# Mutating a minibinder against Thioclava sulfite reductase

The target is sulfite reductase from Thioclava, possibly a single domain of it.

Target sequence: MARAIPAQVVSANHLIEGDAIWFTGTGWCRSIAKAQVAETPEDAQVLLAQAQSGAEAARAVSLYLAEVAITPNGPRPTHFREIYRVRSHKTHPQLHEVS

Starting binder sequence: SNAKRLIKLVAMLNYLKQRAHLRGSPEYKRMARKLHRDMRKLYKIILKDPRFSPRSKAAIKDLIKQAKALQ

Modelled complex:
């Protein structure tokens, strides 16, 4: 049985505060559930390039692609590192722009 | 603020990195040297600023190395 290609999001750290942030397609957020998802390796590379460009890119460092599972409540992390990074935030989602 | 100043400098770093094909021109060199100087000056201030996490200070140091490399 062929395994599905894992979905990915762009994960990074905030330049000033150093905490985990995720690319929304237009900016950065602190809730992984709001992250823009790439469902193919090709789309993931495009998404990463988008996150590295433009005015919003200056707020993020250490960008990488992180695997997620798609759920009715949005993307959820599948690997320990990303699960830990999500848990390091408070339980309330943050839906605002990163400063 | 120091955060706003840093964001502007990192945006300039990203701008120059995207235009690396212009390396060698006098204008590009002037911009890269100015950026590197400005980032170093701000970094000295940021080291004393409690708003910036140790992870952020380490990341900024690496960004300064990247700015140096553009010259």
């Amino acid at each position: 049985m062929a395994r599905a290609i894992p979905a990915q999001v762009v994960s990074a750290n905030h330049l000033i505060e150093g905490d985990a942030i995720w690319f929304t397609g237009t900016g950065w957020c602190r809730s992984i559930a709001k992250a823009q998802v790439a469902e193919t390796p090709e789309d993931a590379q495009v998404l990463l390039a988008q996150a590295q460009s433009g005015a919003e890119a200056a707020r993020a460092v250490s960008l990488y692609l992180a695997e997620v599972a798609i759920t009715p409540n949005g993307p959820r992390p599948t690997h320990f590192r990303e699960i830990y990074r999500v848990r390091s935030h408070k339980t309330h989602p943050q839906l605002h722009e990163v400063s | 603020s120091n955060a706003k100043r840093l964001i502007k400098l990192v945006a300039m770093l990203n701008y120059l990195k995207q235009r690396a094909h212009l390396r060698g021109s006098p204008e590009y060199k002037r911009m890269a040297r100015k950026l590197h100087r400005d980032m170093r000056k701000l970094y000295k201030i940021i080291l004393k600023d409690p708003r910036f996490s140790p992870r952020s200070k380490a990341a900024i140091k690496d960004l300064i190395k990247q700015a140096k490399a553009l010259q």

All structures and binding outcomes here are computed predictions, with no experiment behind them.

## Alanine 3 to methionine, leucine 6 to proline, glutamine 18 to threonine

How is this mutant expected to bind relative to the reference, the best design so far?

Result: Likely impaired. In the starting binder, Ala3 rests on target Ile16 and Leu6 on target Leu15, while Gln18 only grazes the target. The mutant cannot be placed reliably, perhaps because proline disrupts helix 1.

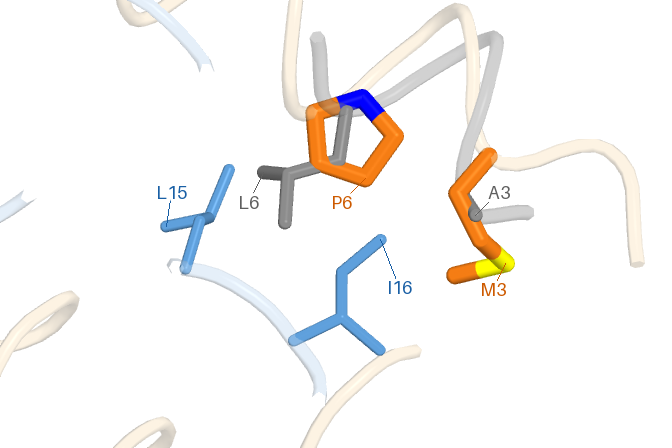
Leucine 6 to proline and alanine 3 to methionine near target Leu15 and Ile16, with old side chains gray, new ones orange and target residues blue. These views use one predicted model apiece and draw its polar contacts as dashes; some don't hold up in repeat predictions, and the text doesn't count them.

## Alanine 3 to glycine, glutamine 18 to leucine, serine 56 to lysine

Do these mutations cost any binding?

Result: Yes, predicted binding drops. Ser56, in helix 3, hydrogen-bonds to the backbone of the target loop around Leu15. Lysine may be too long to fit there, and glycine removes the methyl that met target Ile16. No dependable pose emerges.

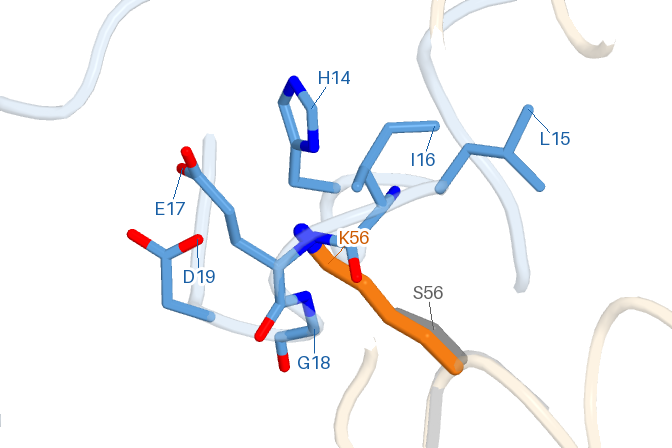
Serine 56 to lysine, overlaid on the reference pose, beside target His14 through Asp19.

## Asparagine 14 to phenylalanine, phenylalanine 52 to methionine, leucine 63 to phenylalanine

Should we expect these mutations to improve the binder?

Result: No, expect a decline. The binder's loop loses the Phe52 ring that lay against target Ile16, while new rings replace two lightly touching side chains. With the pose uncertain, the cause is unclear.

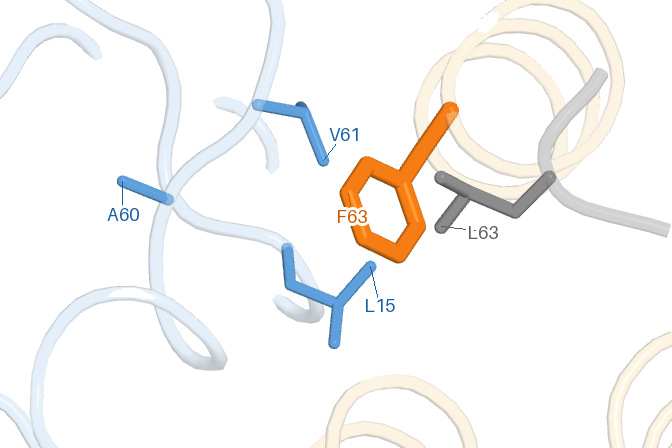
Leucine 63 to phenylalanine, overlaid on the reference pose, near target Leu15, Ala60 and Val61.

## Alanine 11 to lysine, arginine 51 to lysine

Does this pair raise, lower or preserve binding?

Result: It raises predicted binding, and the mutant becomes the reference. Lys51 settles against target Ile16, which arginine only brushed, while Lys11 skims target Ala55 and Ala58. Binder Ile7 gains target Ala58, though Val10 leaves target Leu15. Slightly closer nonpolar packing may explain the gain.

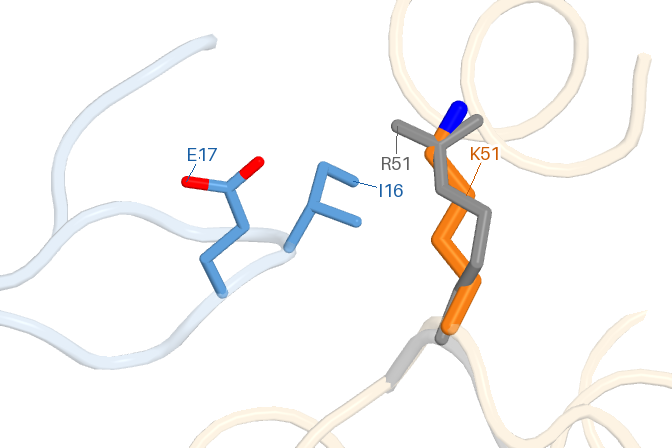
Arginine 51 to lysine beside target Ile16 and Glu17.

## Leucine 6 to arginine, lysine 51 to arginine, alanine 59 to valine

Is binding diminished in this mutant?

Result: Yes, the prediction falls sharply, with no credible pose. The replaced residues lay on target Leu15, Ile16 and Val61, respectively. A charge at position 6 plausibly suits its greasy neighbor poorly.

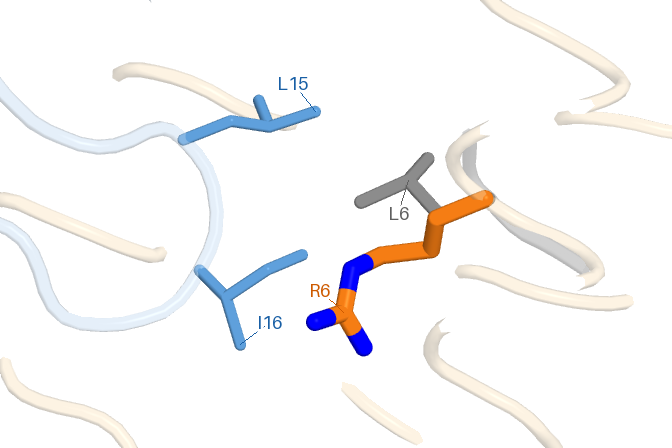
Leucine 6 to arginine, overlaid on the reference pose, near target Leu15 and Ile16.

## Arginine 55 to lysine, serine 56 to alanine

Is this a stronger or a weaker binder than the reference?

Result: Much weaker, by prediction. Arg55 lies against target Asn13 and Gly18, bonding to the latter's backbone, and Ser56 bonds to the backbone of target Leu15 and Ile16. Lysine offers fewer hydrogen-bond donors and alanine has no hydroxyl, which may be why no clear pose forms.

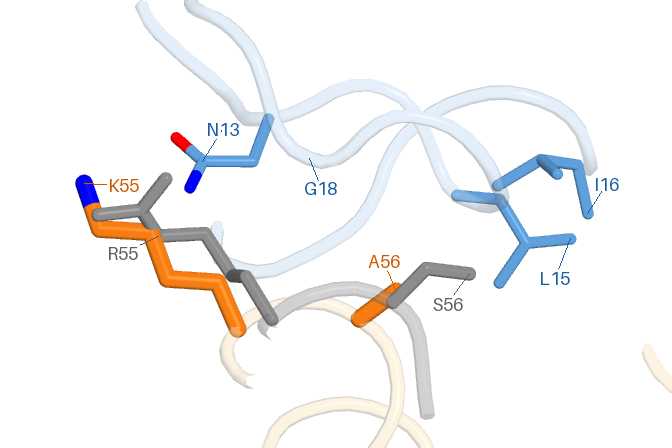
Serine 56 to alanine and arginine 55 to lysine near target Asn13, Leu15, Ile16 and Gly18.

## Isoleucine 45 to phenylalanine, serine 56 to alanine, alanine 59 to asparagine

What is the expected outcome relative to the reference?

Result: Likely much improved, making this the new reference. Ala56 gives up serine's hydrogen bonds but stays on target Ile16, so that hydroxyl is dispensable here. Asn59 keeps alanine's contact with target Val61, and position 45, in helix 2, has no lasting target contact before or after.

Binder Val10, Lys11 and Leu63 gain packing on target Leu15, Ala58 and Val61, respectively, while Ile7 and Arg55 lose some. These exchanges do not readily explain so large a gain.

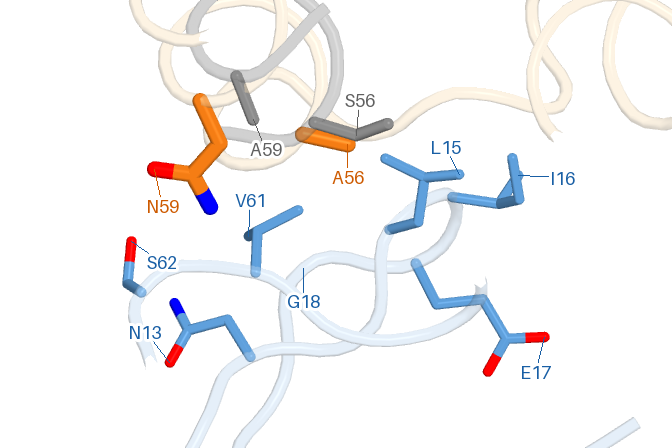
Serine 56 to alanine and alanine 59 to asparagine near target Asn13, Ile16 and Val61.

## Leucine 6 to isoleucine, valine 10 to asparagine, alanine 56 to serine

Is there a binding cost to these mutations?

Result: No, predicted binding rises, and the mutant takes over as the reference. Valine sat on target Leu15 and Ala58. In a shifted pose, Asn10 instead hydrogen-bonds to the backbone of target Ala60 and lies against target Leu63. Ser56 bonds to the target's Leu15 backbone, while Ile6 only brushes that residue.

Binder Ile7 now meets target Ala57 and Ala58, Lys11 moves to target Gln52, and Ala3 leaves target Ile16. Pairing polar side chains with exposed backbone may favor this arrangement, though no mutation is tested alone.

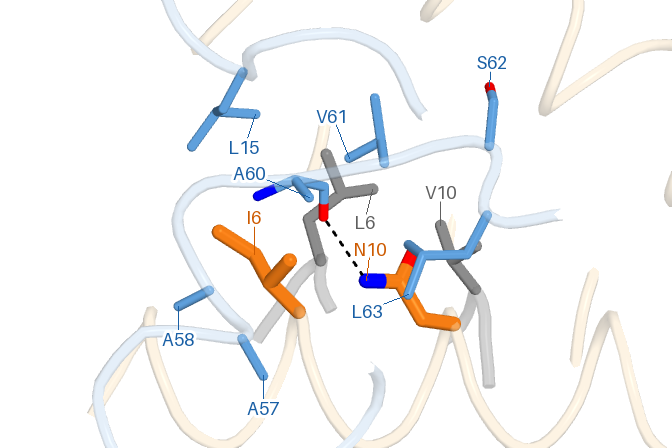
Valine 10 to asparagine and leucine 6 to isoleucine near target Leu15, Ala60 and Leu63, with the old binder overlaid on the new pose.

## Serine 56 to asparagine, asparagine 59 to serine, leucine 63 to tyrosine

If we introduced these mutations, should the binder improve?

Result: No, expect a steep decline. In the reference, Asn59 touches target Asn13 and bonds to the target's Gly18 backbone, while binder Leu63 covers target Val61 and Ser62. Serine may fall short of that bond, and larger residues at 56 and 63 may crowd helix 3. The pose becomes uncertain.

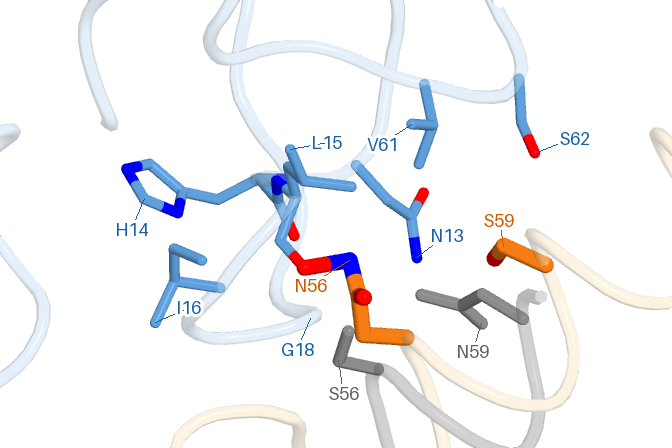
Serine 56 to asparagine and asparagine 59 to serine near target Asn13, Leu15 and Gly18.

## Isoleucine 6 to glycine, asparagine 10 to aspartate, phenylalanine 52 to tyrosine

Do these mutations raise, lower or preserve binding?

Result: They lower predicted binding greatly, leaving no trustworthy pose. Aspartate lacks the amide with which Asn10 can donate a hydrogen bond to target Ala60. Glycine may also loosen helix 1, and tyrosine adds a hydroxyl to the ring covering target Leu15 and Ile16.

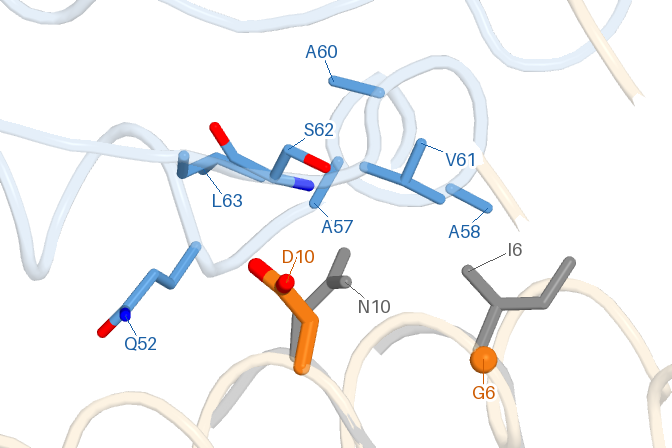
Asparagine 10 to aspartate and isoleucine 6 to glycine, overlaid on the reference pose, near target Ala58, Ala60 and Leu63.

## Isoleucine 6 to leucine, isoleucine 7 to lysine, asparagine 10 to isoleucine

Does this combination diminish binding?

Result: Yes, severely, in the model. The pose shifts: Leu6 rests on target Leu15, Lys7 trades target Ala57 and Ala58 for Leu15 and Glu56, and Ile10 meets target Val61 without asparagine's hydrogen bond. Binder Lys11 gains a salt bridge to target Glu56, apparently too little to offset losses that include the bonds from binder Asn14 to target Leu63 and binder Gln18 to target Gln45.

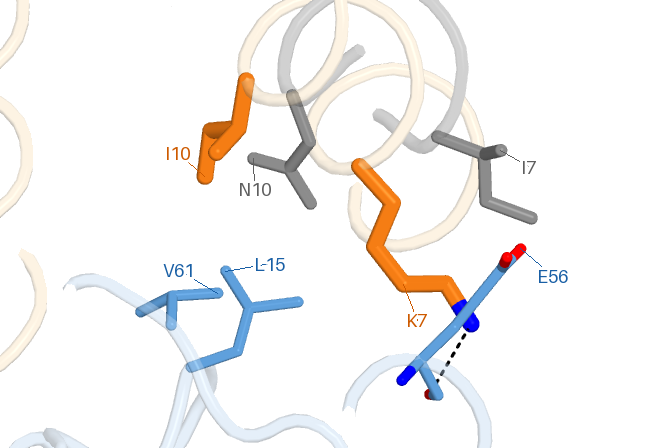
Isoleucine 7 to lysine and asparagine 10 to isoleucine near target Leu15, Glu56 and Val61, with the old binder overlaid on the new pose.

## Lysine 11 to leucine, tyrosine 43 to histidine, lysine 51 to phenylalanine

Which describes this mutant better, stronger or weaker?

Result: Far weaker, as modelled. Lys11 lay along target Gln52 and hydrogen-bonded to target Ser53, whereas leucine cannot make that bond and sits on target Ala58. Phe51 firms up a light contact with target Ile16, and His43 loses tyrosine's slight touch on target Val61. The binder shifts and again loses its Asn14 and Gln18 bonds, which may outweigh the new contacts.

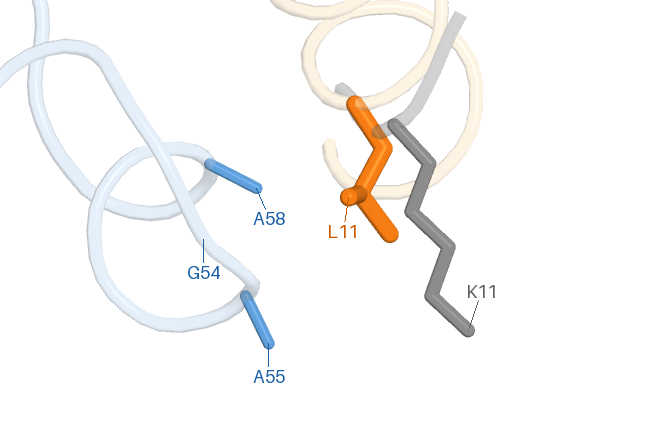
Lysine 11 to leucine near target Gly54, Ala55 and Ala58, with the old binder overlaid on the new pose.

## Isoleucine 46 to phenylalanine, serine 53 to phenylalanine

How should this mutant compare with the reference?

Result: Likely badly impaired. Binder Ser53 pairs backbone to backbone with target Ile16 and also bonds to the backbone of target Glu17. Neither new phenylalanine keeps a stable target contact, and in the shifted pose Asn10 loses its bond to target Ala60. A bulky ring probably cannot nestle against the loop as serine does.

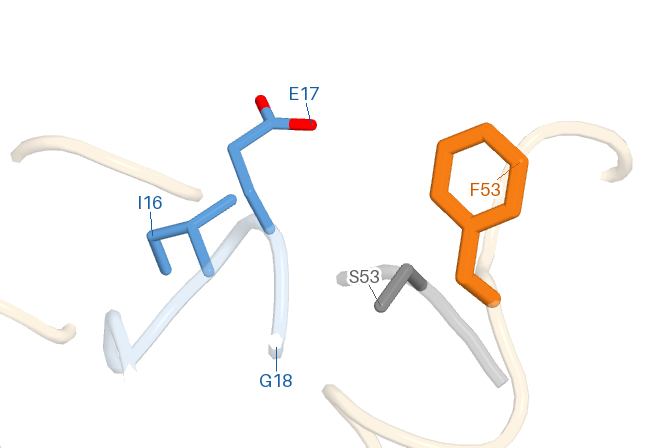
Serine 53 to phenylalanine beside target Ile16, Glu17 and Gly18.

## Phenylalanine 52 to valine, serine 53 to arginine

Do we give up binding with this pair?

Result: Yes, a great deal, by prediction. Val52 loses the ring's hold on target Leu15 and Ile16, and Arg53 merely grazes target Glu17 despite their opposite charges. The binder adopts a different pose, suggesting that this loop anchors it.

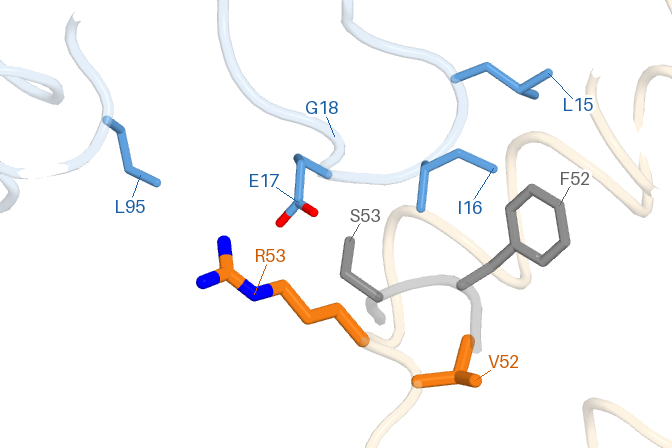
Serine 53 to arginine and phenylalanine 52 to valine near target Leu15, Ile16 and Glu17.

## Asparagine 10 to lysine, phenylalanine 52 to tyrosine, serine 56 to alanine

Would we expect an improvement from these mutations?

Result: No, expect a large decline. Lys10 still bonds to target Ala60 but lies on target Leu15 and Ala58 instead of Leu63. Tyr52 keeps only target Ile16, and Ala56 loses serine's hydrogen bond. The pose shifts and binder Asn14 loses its bond, so reaching Ala60 is apparently not enough.

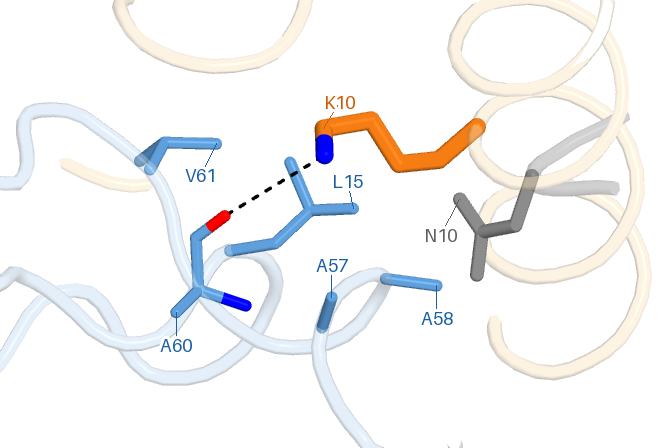
Asparagine 10 to lysine near target Leu15, Ala58 and Ala60, with the old binder overlaid on the new pose.

## Arginine 55 to lysine, serine 56 to methionine

Is binding raised, lowered or preserved here?

Result: Lowered sharply in the prediction, with no convincing pose. Methionine probably overfills serine's place against target Leu15 and Ile16. Losing the arginine on target Gly18 may contribute, as both Lys55 mutants fare poorly.

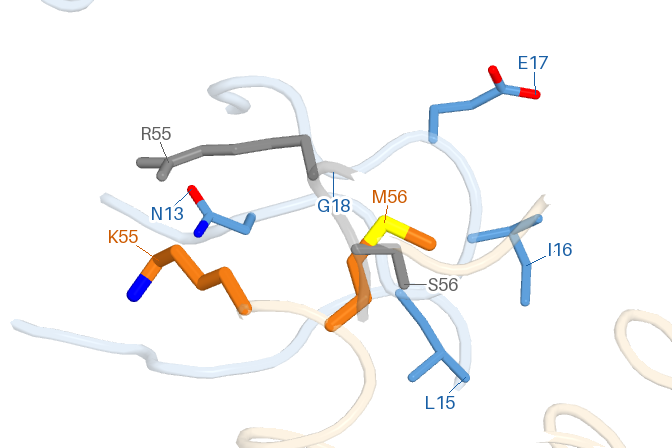
Serine 56 to methionine and arginine 55 to lysine near target Leu15, Ile16 and Gly18.

## Arginine 5 to glutamate, asparagine 10 to valine

Does this pair diminish binding?

Result: Yes, predicted binding is diminished. Val10 returns to target Leu15 and Ala58, giving up the Ala60 bond. As the pose shifts, binder Ile7 leaves target Ala57 and Ala58, and Lys11 leaves target Gln52. Position 5 makes no persistent target contact either way, so losing asparagine is the likelier cause.

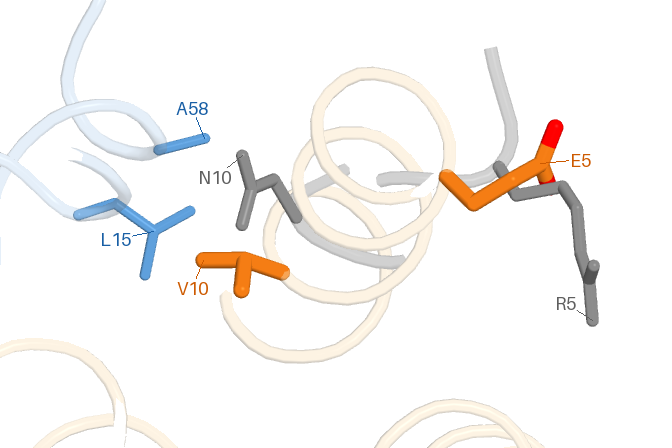
Asparagine 10 to valine and arginine 5 to glutamate, with target Leu15 and Ala58 and the old binder overlaid on the new pose.

## Isoleucine 6 to glutamate, serine 56 to leucine, asparagine 59 to glutamate

Is this mutant stronger or weaker than the reference?

Result: Much weaker, as computed, and it cannot be positioned reliably. Glutamate puts a charge near target Leu15 and Val61 at position 6 and replaces the amide that bonded to target Gly18 at 59. Leucine again brings bulk to position 56. Any of these could be responsible.

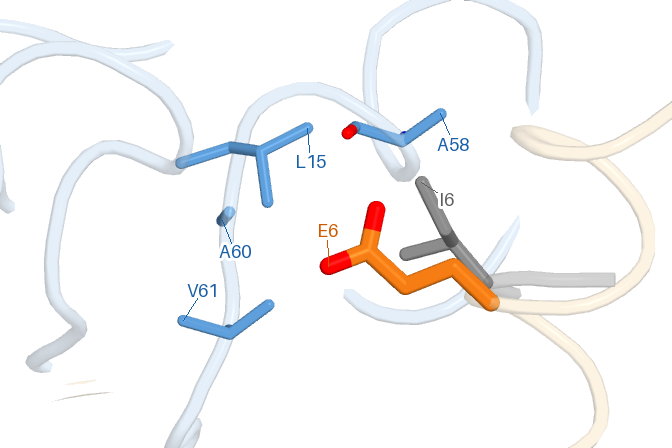
Isoleucine 6 to glutamate, overlaid on the reference pose, near target Leu15, Ala58, Ala60 and Val61.

## The final design

The best design overall carries Ile6, Asn10, Lys11, Phe45, Lys51 and Asn59, with Ser56 restored. It is predicted to bind far better than the starting binder, through a confidently modelled interface.

Final binder sequence: SNAKRIIKLNKMLNYLKQRAHLRGSPEYKRMARKLHRDMRKLYKFILKDPKFSPRSKANIKDLIKQAKALQ

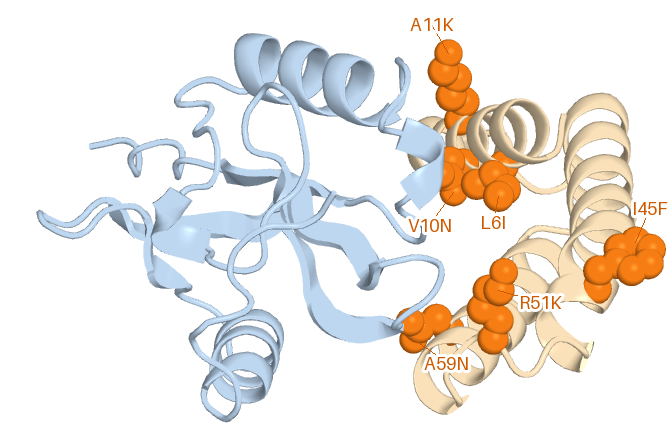
The final complex, with the target pale blue, the binder pale orange and side chains that differ from the start as orange spheres.

## What this target wants

Against the target loop from Asn13 to Gly18, the predictions favor binder Phe52 covering Leu15 and Ile16, Ser53 bonding to the backbone, Arg55 and Asn59 meeting Gly18, and a small residue at 56, serine or in one setting alanine.

Along helix 1, they favor nonpolar Ile7 on target Ala57 and Ala58, followed by hydrogen-bonding side chains: Asn10 to target Ala60, Lys11 to target Ser53, Asn14 to target Leu63 and Gln18 to target Gln45. From helix 3, binder Leu63 covers target Val61 and Ser62.

They disfavor bulk at binder positions 53 and 56, aromatic rings at 63, replacing Phe52 or Asn10, and proline, glycine or charge at 6. Because every mutant combines several mutations, these preferences remain inferences.